User: How does a helical binder grip a site that mixes greasy side chains with charged ones and exposed backbone? The target is a YbaB/EbfC DNA-binding family protein from Actinocatenispora, and the binder is an 81-residue minibinder.

Target: MPATTDHERAAGAPPREIDETWIEEAVTHYRQLERRRAELADRVAHADVTIRSGDGLVEIVVGADGAFHDVRIADAALRTLTARDLSRTVLGACQQARTAADWARQKLAEQEFGTEPFGPRG

Starting binder: SSAEFFEFELFFEKEELEFIMEAIEAVIAQLRKKYKELKKNGKGNKKALKKIKKIIKELQKQLKEVRKQAEEIEEEIEEAQ

The predicted pose of the binder on its target:
């Protein structure tokens, strides 16, 4: 009789029969976990990160889900940057924004679960 | 499998290029709006208007290059499938 006795006795950390109360508690736990996951997804979808270029002349707003939201060009950029420099600055800010969004998503997951479910270096 | 890992890398590159295209398109739209406002109000000088058009042209060139790269990645994804 291998493992069957272990499952029957060890699965019940409380020494309770599976009854209506046990099932209600399990369903409540499951619903709470699903609510927390839904709240995390909602926070990720509504969290914005703003990235500023090194010269402060270009800003990009990106969602923690990685979605592009907005770009802002300072009037000073139009006076002081060449067309080529502005293009390069925008491209660099885009790459930084994608990285920052990933970090923001990971930070929100850490706040919700206390551990890193997917690993920050992944 | 290494084929699946390669496809994930291509999808990540494609998403980055799409983000860049959206950003460039938004900048061009903002610059066109600013061009019209400066020209309409008479407060723009010819030098500022000329520079804005030059910036738009350079951004359009970059947008075309990014679109070409995205098309090349899409072809690679189709070949890997």
């Amino acid at each position: 009789m291998p493992a069957t006795t272990d499952h029957e006795r060890a699965a019940g950390a409380p020494p309770r029969e599976i009854d209506e109360t046990w099932i209600e508690e399990a369903v409540t736990h499951y619903r709470q976990l699903e609510r927390r996951r839904a709240e995390l997804a909602d926070r990720v979808a509504h969290a914005d990160v703003t990235i500023r270029s090194g010269d402060g002349l270009v800003e990009i707003v990106v969602g923690a889900d990685g979605a592009f939201h907005d770009v802002r060009i300072a009037d000073a950029a139009l006076r002081t940057l060449t067309a080529r420099d502005l293009s390069r600055t925008v491209l660099g800010a885009c790459q930084q924004a994608r990285t920052a969004a990933d970090w923001a998503r990971q930070k929100l997951a850490e706040q919700e679960f206390g551990t890193e479910p997917f690993g920050p270096r992944g | 499998s290494s084929a699946e890992f390669f496809e994930f890398e291509l999808f990540f590159e494609k998403e980055e290029l799409e983000f860049i295209m959206e950003a460039i398109e938004a900048v061009i739209a903002q610059l066109r709006k600013k061009y019209k406002e400066l020209k309409k109000n008479g407060k723009g000088n010819k030098k500022a208007l000329k520079k804005i058009k030059k910036i738009i042209k350079e951004l359009q060139k970059q947008l075309k290059e990014v679109r070409k790269q995205a098309e090349e990645i899409e072809e690679e994804i189709e070949e890997a499938q």

Expert: It has to cover nonpolar surface without stranding polar groups. All structures and binding effects here are computed predictions, not experimental findings. Each step is compared with the parent, the best design so far.

User: Binder Gln30, in the first helix, rests against target Val71 and hydrogen-bonds to its backbone. Does Q30M leave affinity intact?

Expert: Yes, predicted affinity is about the same, and the parent stays. Methionine loses the hydrogen bond but lies against target Val71 and Ile73, perhaps an even trade.

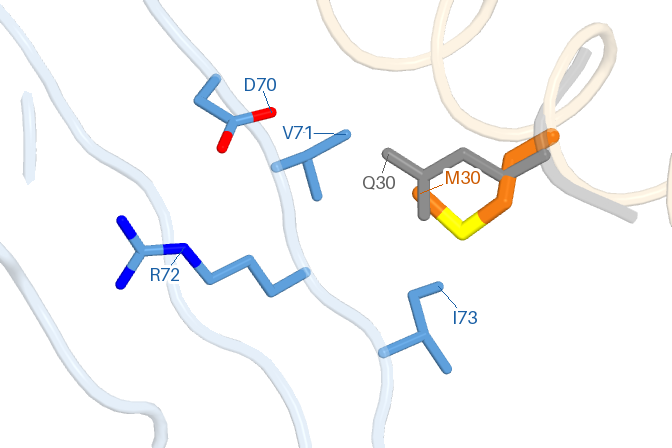
Q30M beside target Val71 and Ile73, with the old side chain gray, the new one orange and target residues blue. The close-ups each come from a single predicted structure, whose polar contacts are dashed; the description keeps to bonds found in a majority of the models.

User: Glu16, in the same helix, only grazes target Gln95 and Arg98. Does E16D make this a weaker binder?

Expert: Not weaker; stronger, in the prediction. Asp16 forms a salt bridge with Arg98, probably because the shorter side chain places its carboxylate better. E16D is carried forward.

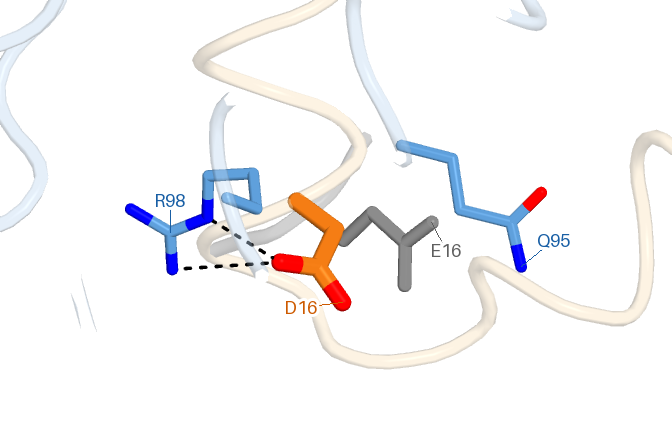
E16D with target Gln95 and Arg98.

User: In the second helix, Ile55 meets target Ala83 and Leu86, Glu58 meets Ala83, and Gln62 brushes Ser87 and Leu91. Are I55V, E58D and Q62E together likely to be harmful?

Expert: Yes, likely very harmful. Val55 and Asp58 hardly reach Ala83, and Glu62 has no stable contact. Shortening side chains may loosen this helix's grip, though no single mutation can be blamed.

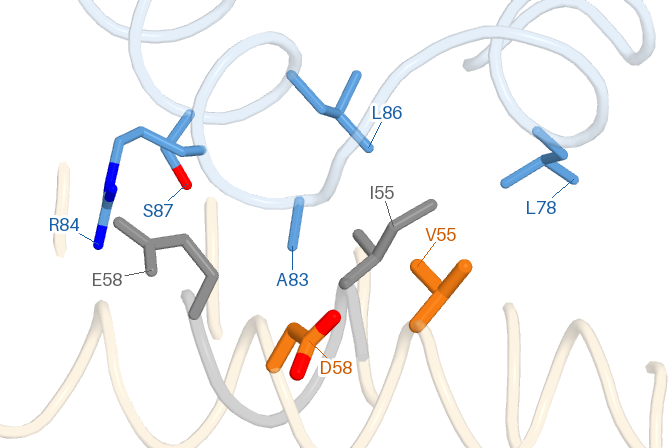
I55V and E58D near target Ala83 and Leu86.

User: Phe19, in the first helix, nestles among target Ile60, Val62, Ala67, Phe68, Cys94, Ala97 and Arg98. Does F19S leave affinity intact?

Expert: No, predicted affinity drops sharply. Serine merely skims target Gly66 and Phe68. Small and polar, it presumably leaves this largely hydrophobic pocket unfilled.

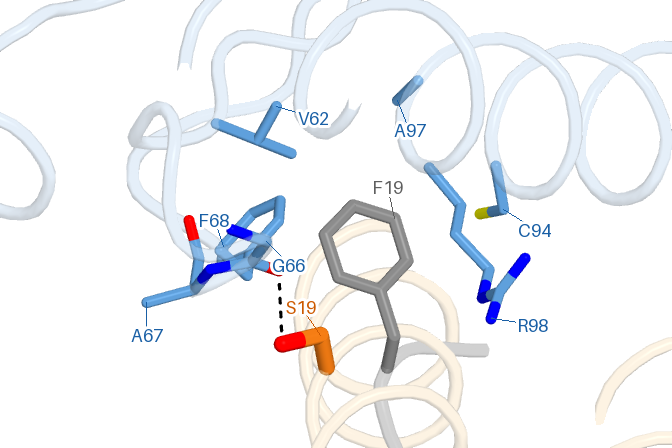
F19S amid target Val62, Phe68, Cys94 and Arg98.

User: In the binder's N-terminal loop, Glu9 has no lasting target contact and Phe11 grazes target Gln95. Do E9R and F11Q, combined with F19S at the pocket, weaken binding?

Expert: Yes, the modelled binder is much weaker. Arg9 and Gln11 hold nothing, while Ser19 hydrogen-bonds to the backbone of target Gly66. That bond seems a poor substitute for the ring, whose removal alone causes a large predicted loss.

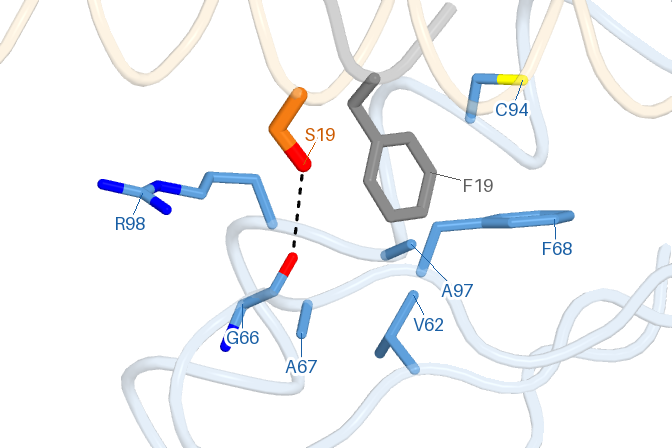
F19S near target Gly66 and Phe68.

User: Lys34, further along the first helix, forms a salt bridge with target Asp75. Is K34I likely to be harmful?

Expert: Yes, likely harmful. Isoleucine only brushes target Leu78, and binder Lys51 also stops leaning on that leucine. Losing the charge pair is the probable cause.

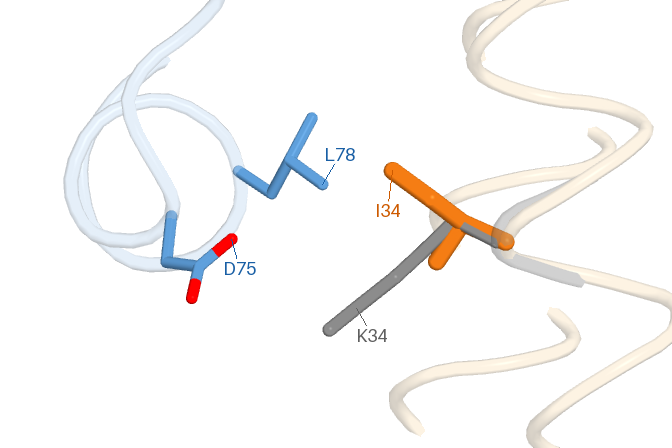
K34I with target Asp75 and Leu78.

User: Ala23 sits against target Phe68, one turn from the pocket residue Phe19, and Lys34 pairs with target Asp75. Does affinity survive F19S, A23G and K34M together?

Expert: No, predicted affinity falls steeply. Met34 lies against target Ile73 and Leu78 without a salt bridge, Ser19 and Gly23 scarcely touch the target, and binder Ile20 loses target Leu91 and Cys94. F19S could explain the fall by itself, so the others' shares are unknown.

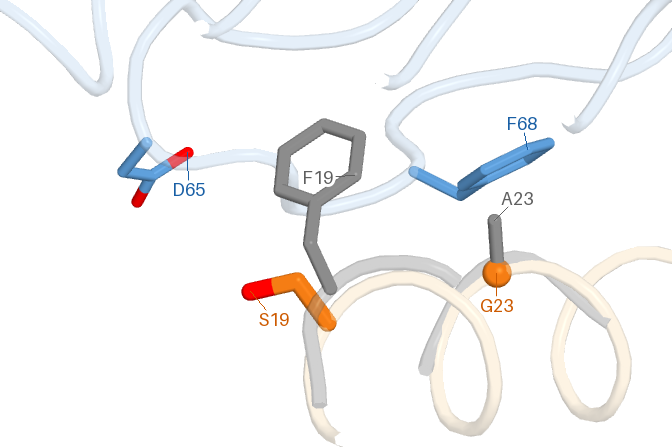
F19S and A23G near target Asp65 and Phe68, with the old binder laid onto the new pose.

User: Glu22, in the first helix, also leans on target Phe68. I wonder whether E22M makes a weaker binder.

Expert: Not weaker, just about equivalent in the prediction, so the parent stays. Methionine keeps the contact, which suggests that the ring needs only a stretch of nonpolar chain here.

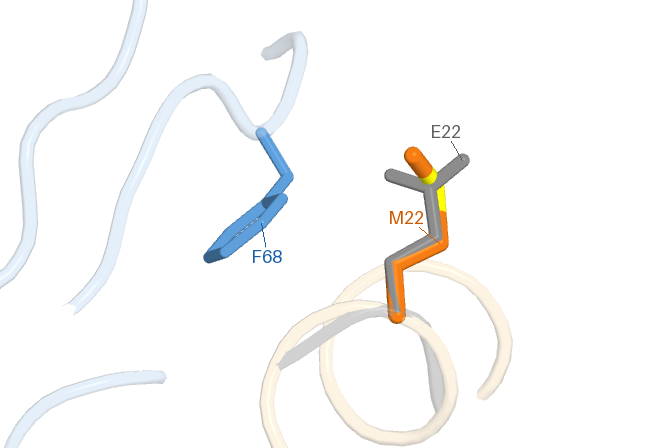
E22M with target Phe68.

User: Phe11 grazes target Gln95, Phe19 fills the pocket, and Lys54, in the second helix, brushes target Ala83. Are F11Y, F19K and K54L together likely to be harmful?

Expert: Yes, likely very harmful. No reliable bound arrangement emerges, so new contacts cannot be described. A positive charge in a greasy pocket beside target Arg98 is a plausible culprit, but it is not isolated.

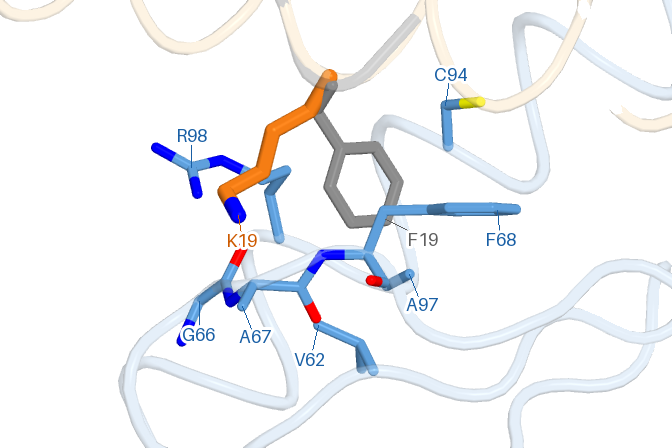
F19K near target Phe68, Cys94 and Arg98, with the variant laid onto the earlier design's pose.

User: Phe8, in the N-terminal loop, has no consistent contact with the target. Does F8Q leave affinity intact?

Expert: Yes, predicted affinity holds, and the parent stays. Glutamine makes no lasting contact either, so this ring probably contributes little to the interface.

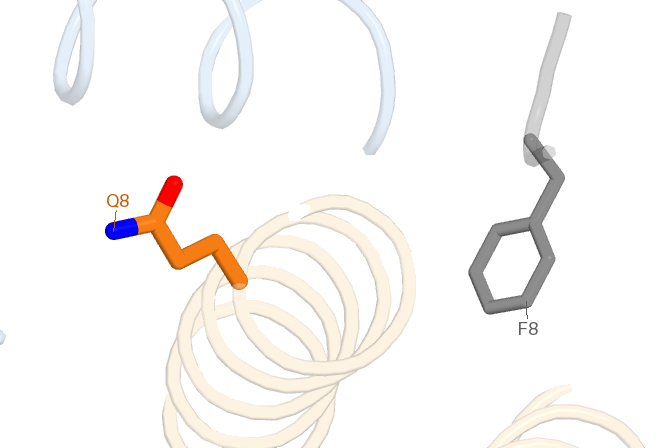
F8Q, with the old binder laid onto the new pose and no target residue close enough to draw.

User: Back to Lys34 and its salt bridge with target Asp75: does K34R make a weaker binder?

Expert: Not weaker, just comparable in the model. Arginine keeps the bridge, hydrogen-bonds to the backbone of target Ile73 and lies along Leu78. The positive charge seems to be what matters, since the extra contacts bring no clear gain. The parent keeps lysine.

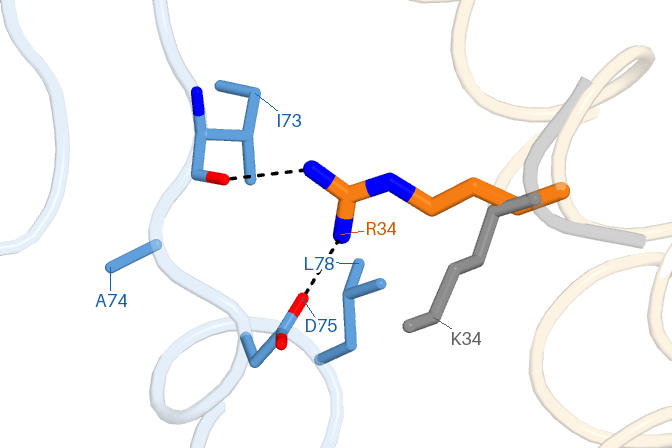
K34R with target Ile73, Asp75 and Leu78.

User: Ala23 presents just a methyl group to target Phe68. Is A23I likely to be harmful?

Expert: Yes, likely very harmful. Isoleucine reaches target Ile60, Phe68 and Cys94, but binder Phe19 loses Ile60 and Ala67. The branched side chain appears to crowd the ring out of its best position.

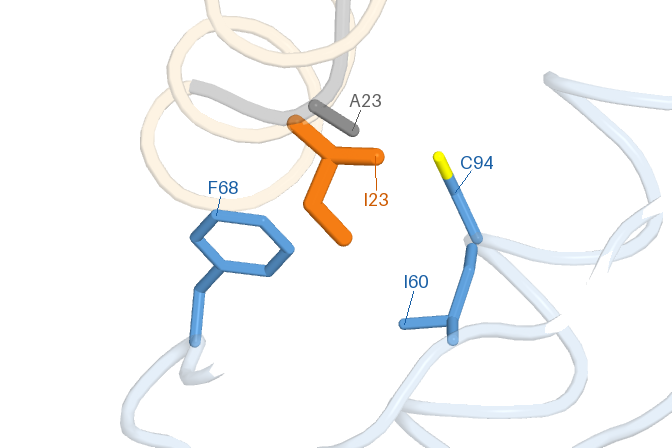
A23I with target Ile60, Phe68 and Cys94.

User: Glu4, in the N-terminal loop, holds nothing on the target, Phe19 occupies the pocket, and Glu22 meets target Phe68. Do E4A, F19I and E22N leave affinity intact?

Expert: No, predicted affinity drops greatly, and the complex is too uncertain to assign contacts. Isoleucine, though hydrophobic, may fill the pocket less well than a flat ring, but the other mutations could contribute.

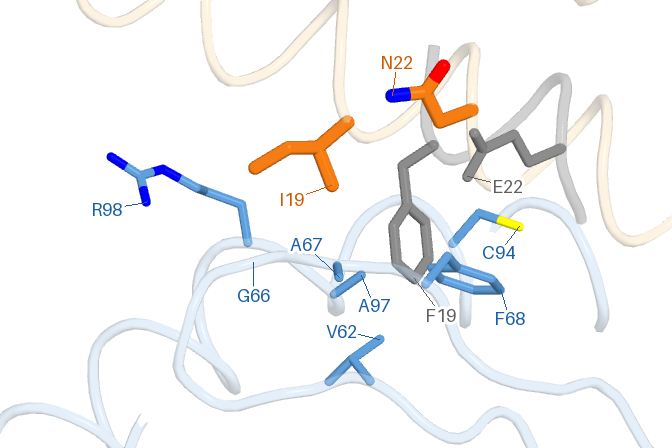
F19I and E22N near target Val62, Phe68 and Cys94.

User: Phe11 grazes target Gln95, Ala26 in the first helix touches Phe68, and Gln62 skims Ser87 and Leu91. Do F11S, A26Y and Q62W make a weaker binder?

Expert: Yes, a much weaker one is predicted. Ser11 holds nothing, Tyr26 meets target Asp70 and Val71 instead of Phe68, and Trp62 rests on Leu91. The added bulk might disturb the fit, but these contacts do not settle the cause.

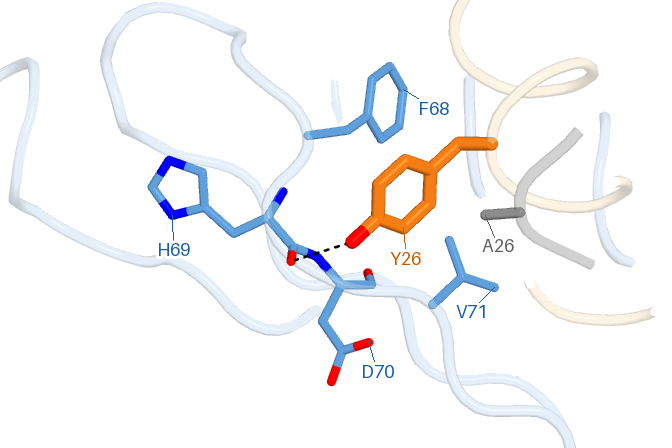
A26Y with target Phe68, Asp70 and Val71.

User: Glu15, in the first helix, only lightly touches target Arg98 in this parent. Is E15D likely to be harmful?

Expert: No, likely neutral, and the parent stays. Aspartate makes the same glancing contact, perhaps because binder Asp16 already pairs with that arginine.

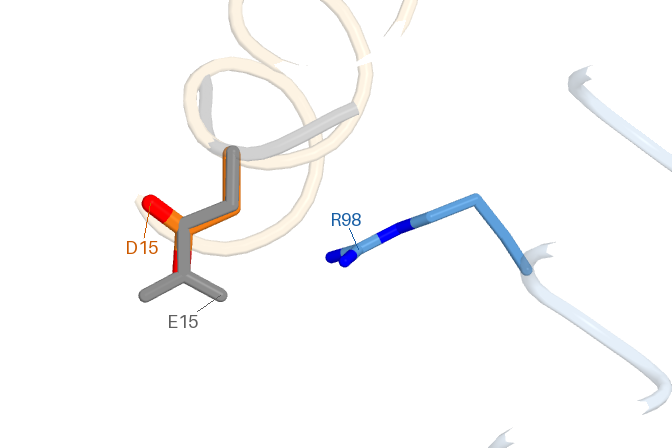
E15D with target Arg98.

User: Leu31, in the first helix, rests on target Leu78, while Glu7 in the loop and Ala48 in the second helix have no stable target contact. Do E7N, L31M and A48E leave affinity intact?

Expert: No, predicted affinity actually increases, and all three are carried forward. Met31 still meets Leu78, while Asn7 and Glu48 hold nothing. Binder Glu58 gains target Arg84. Binder Lys51 gains target Thr82 but loses its packing against Leu78 and its hydrogen bond to the Arg79 backbone. The second helix may settle differently, though no one mutation can take the credit.

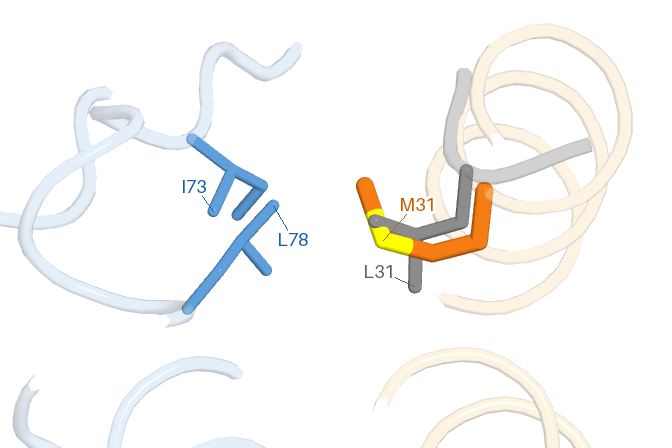
L31M with target Ile73 and Leu78.

User: Which design is best overall, and what does this target want?

Expert: The best carries E7N, E16D, L31M and A48E, and is predicted to bind better than the start through a confidently modelled interface.

Final binder: SSAEFFNFELFFEKEDLEFIMEAIEAVIAQMRKKYKELKKNGKGNKKELKKIKKIIKELQKQLKEVRKQAEEIEEEIEEAQ

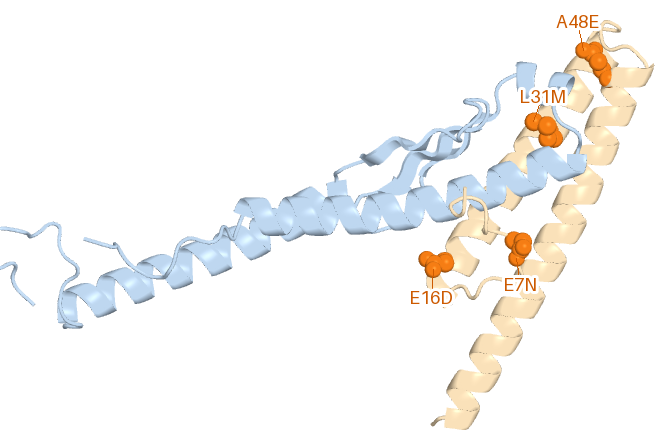
The whole final complex, with the target pale blue, the binder pale orange and side chains that differ from the start as orange spheres.

The predictions favor phenylalanine at binder position 19, filling the pocket around target Val62, Phe68 and Cys94, with a small alanine at 23 leaving it room. They favor charge pairs on either side: aspartate at 16 for target Arg98, and lysine or arginine at 34 for target Asp75.

The best design also covers nonpolar target surface with Ile20, Val27, Met31 and Ile55, and hydrogen-bonds to target backbone through Gln30 and Lys51. Binder positions 8, 15, 22 and 30 tolerate the replacements tried.

The predictions argue against removing the ring at 19, adding bulk at 23 or giving up the charge at 34. Less certainly, since those mutations come in groups, they discourage shortening 55 and 58 or enlarging 26 and 62.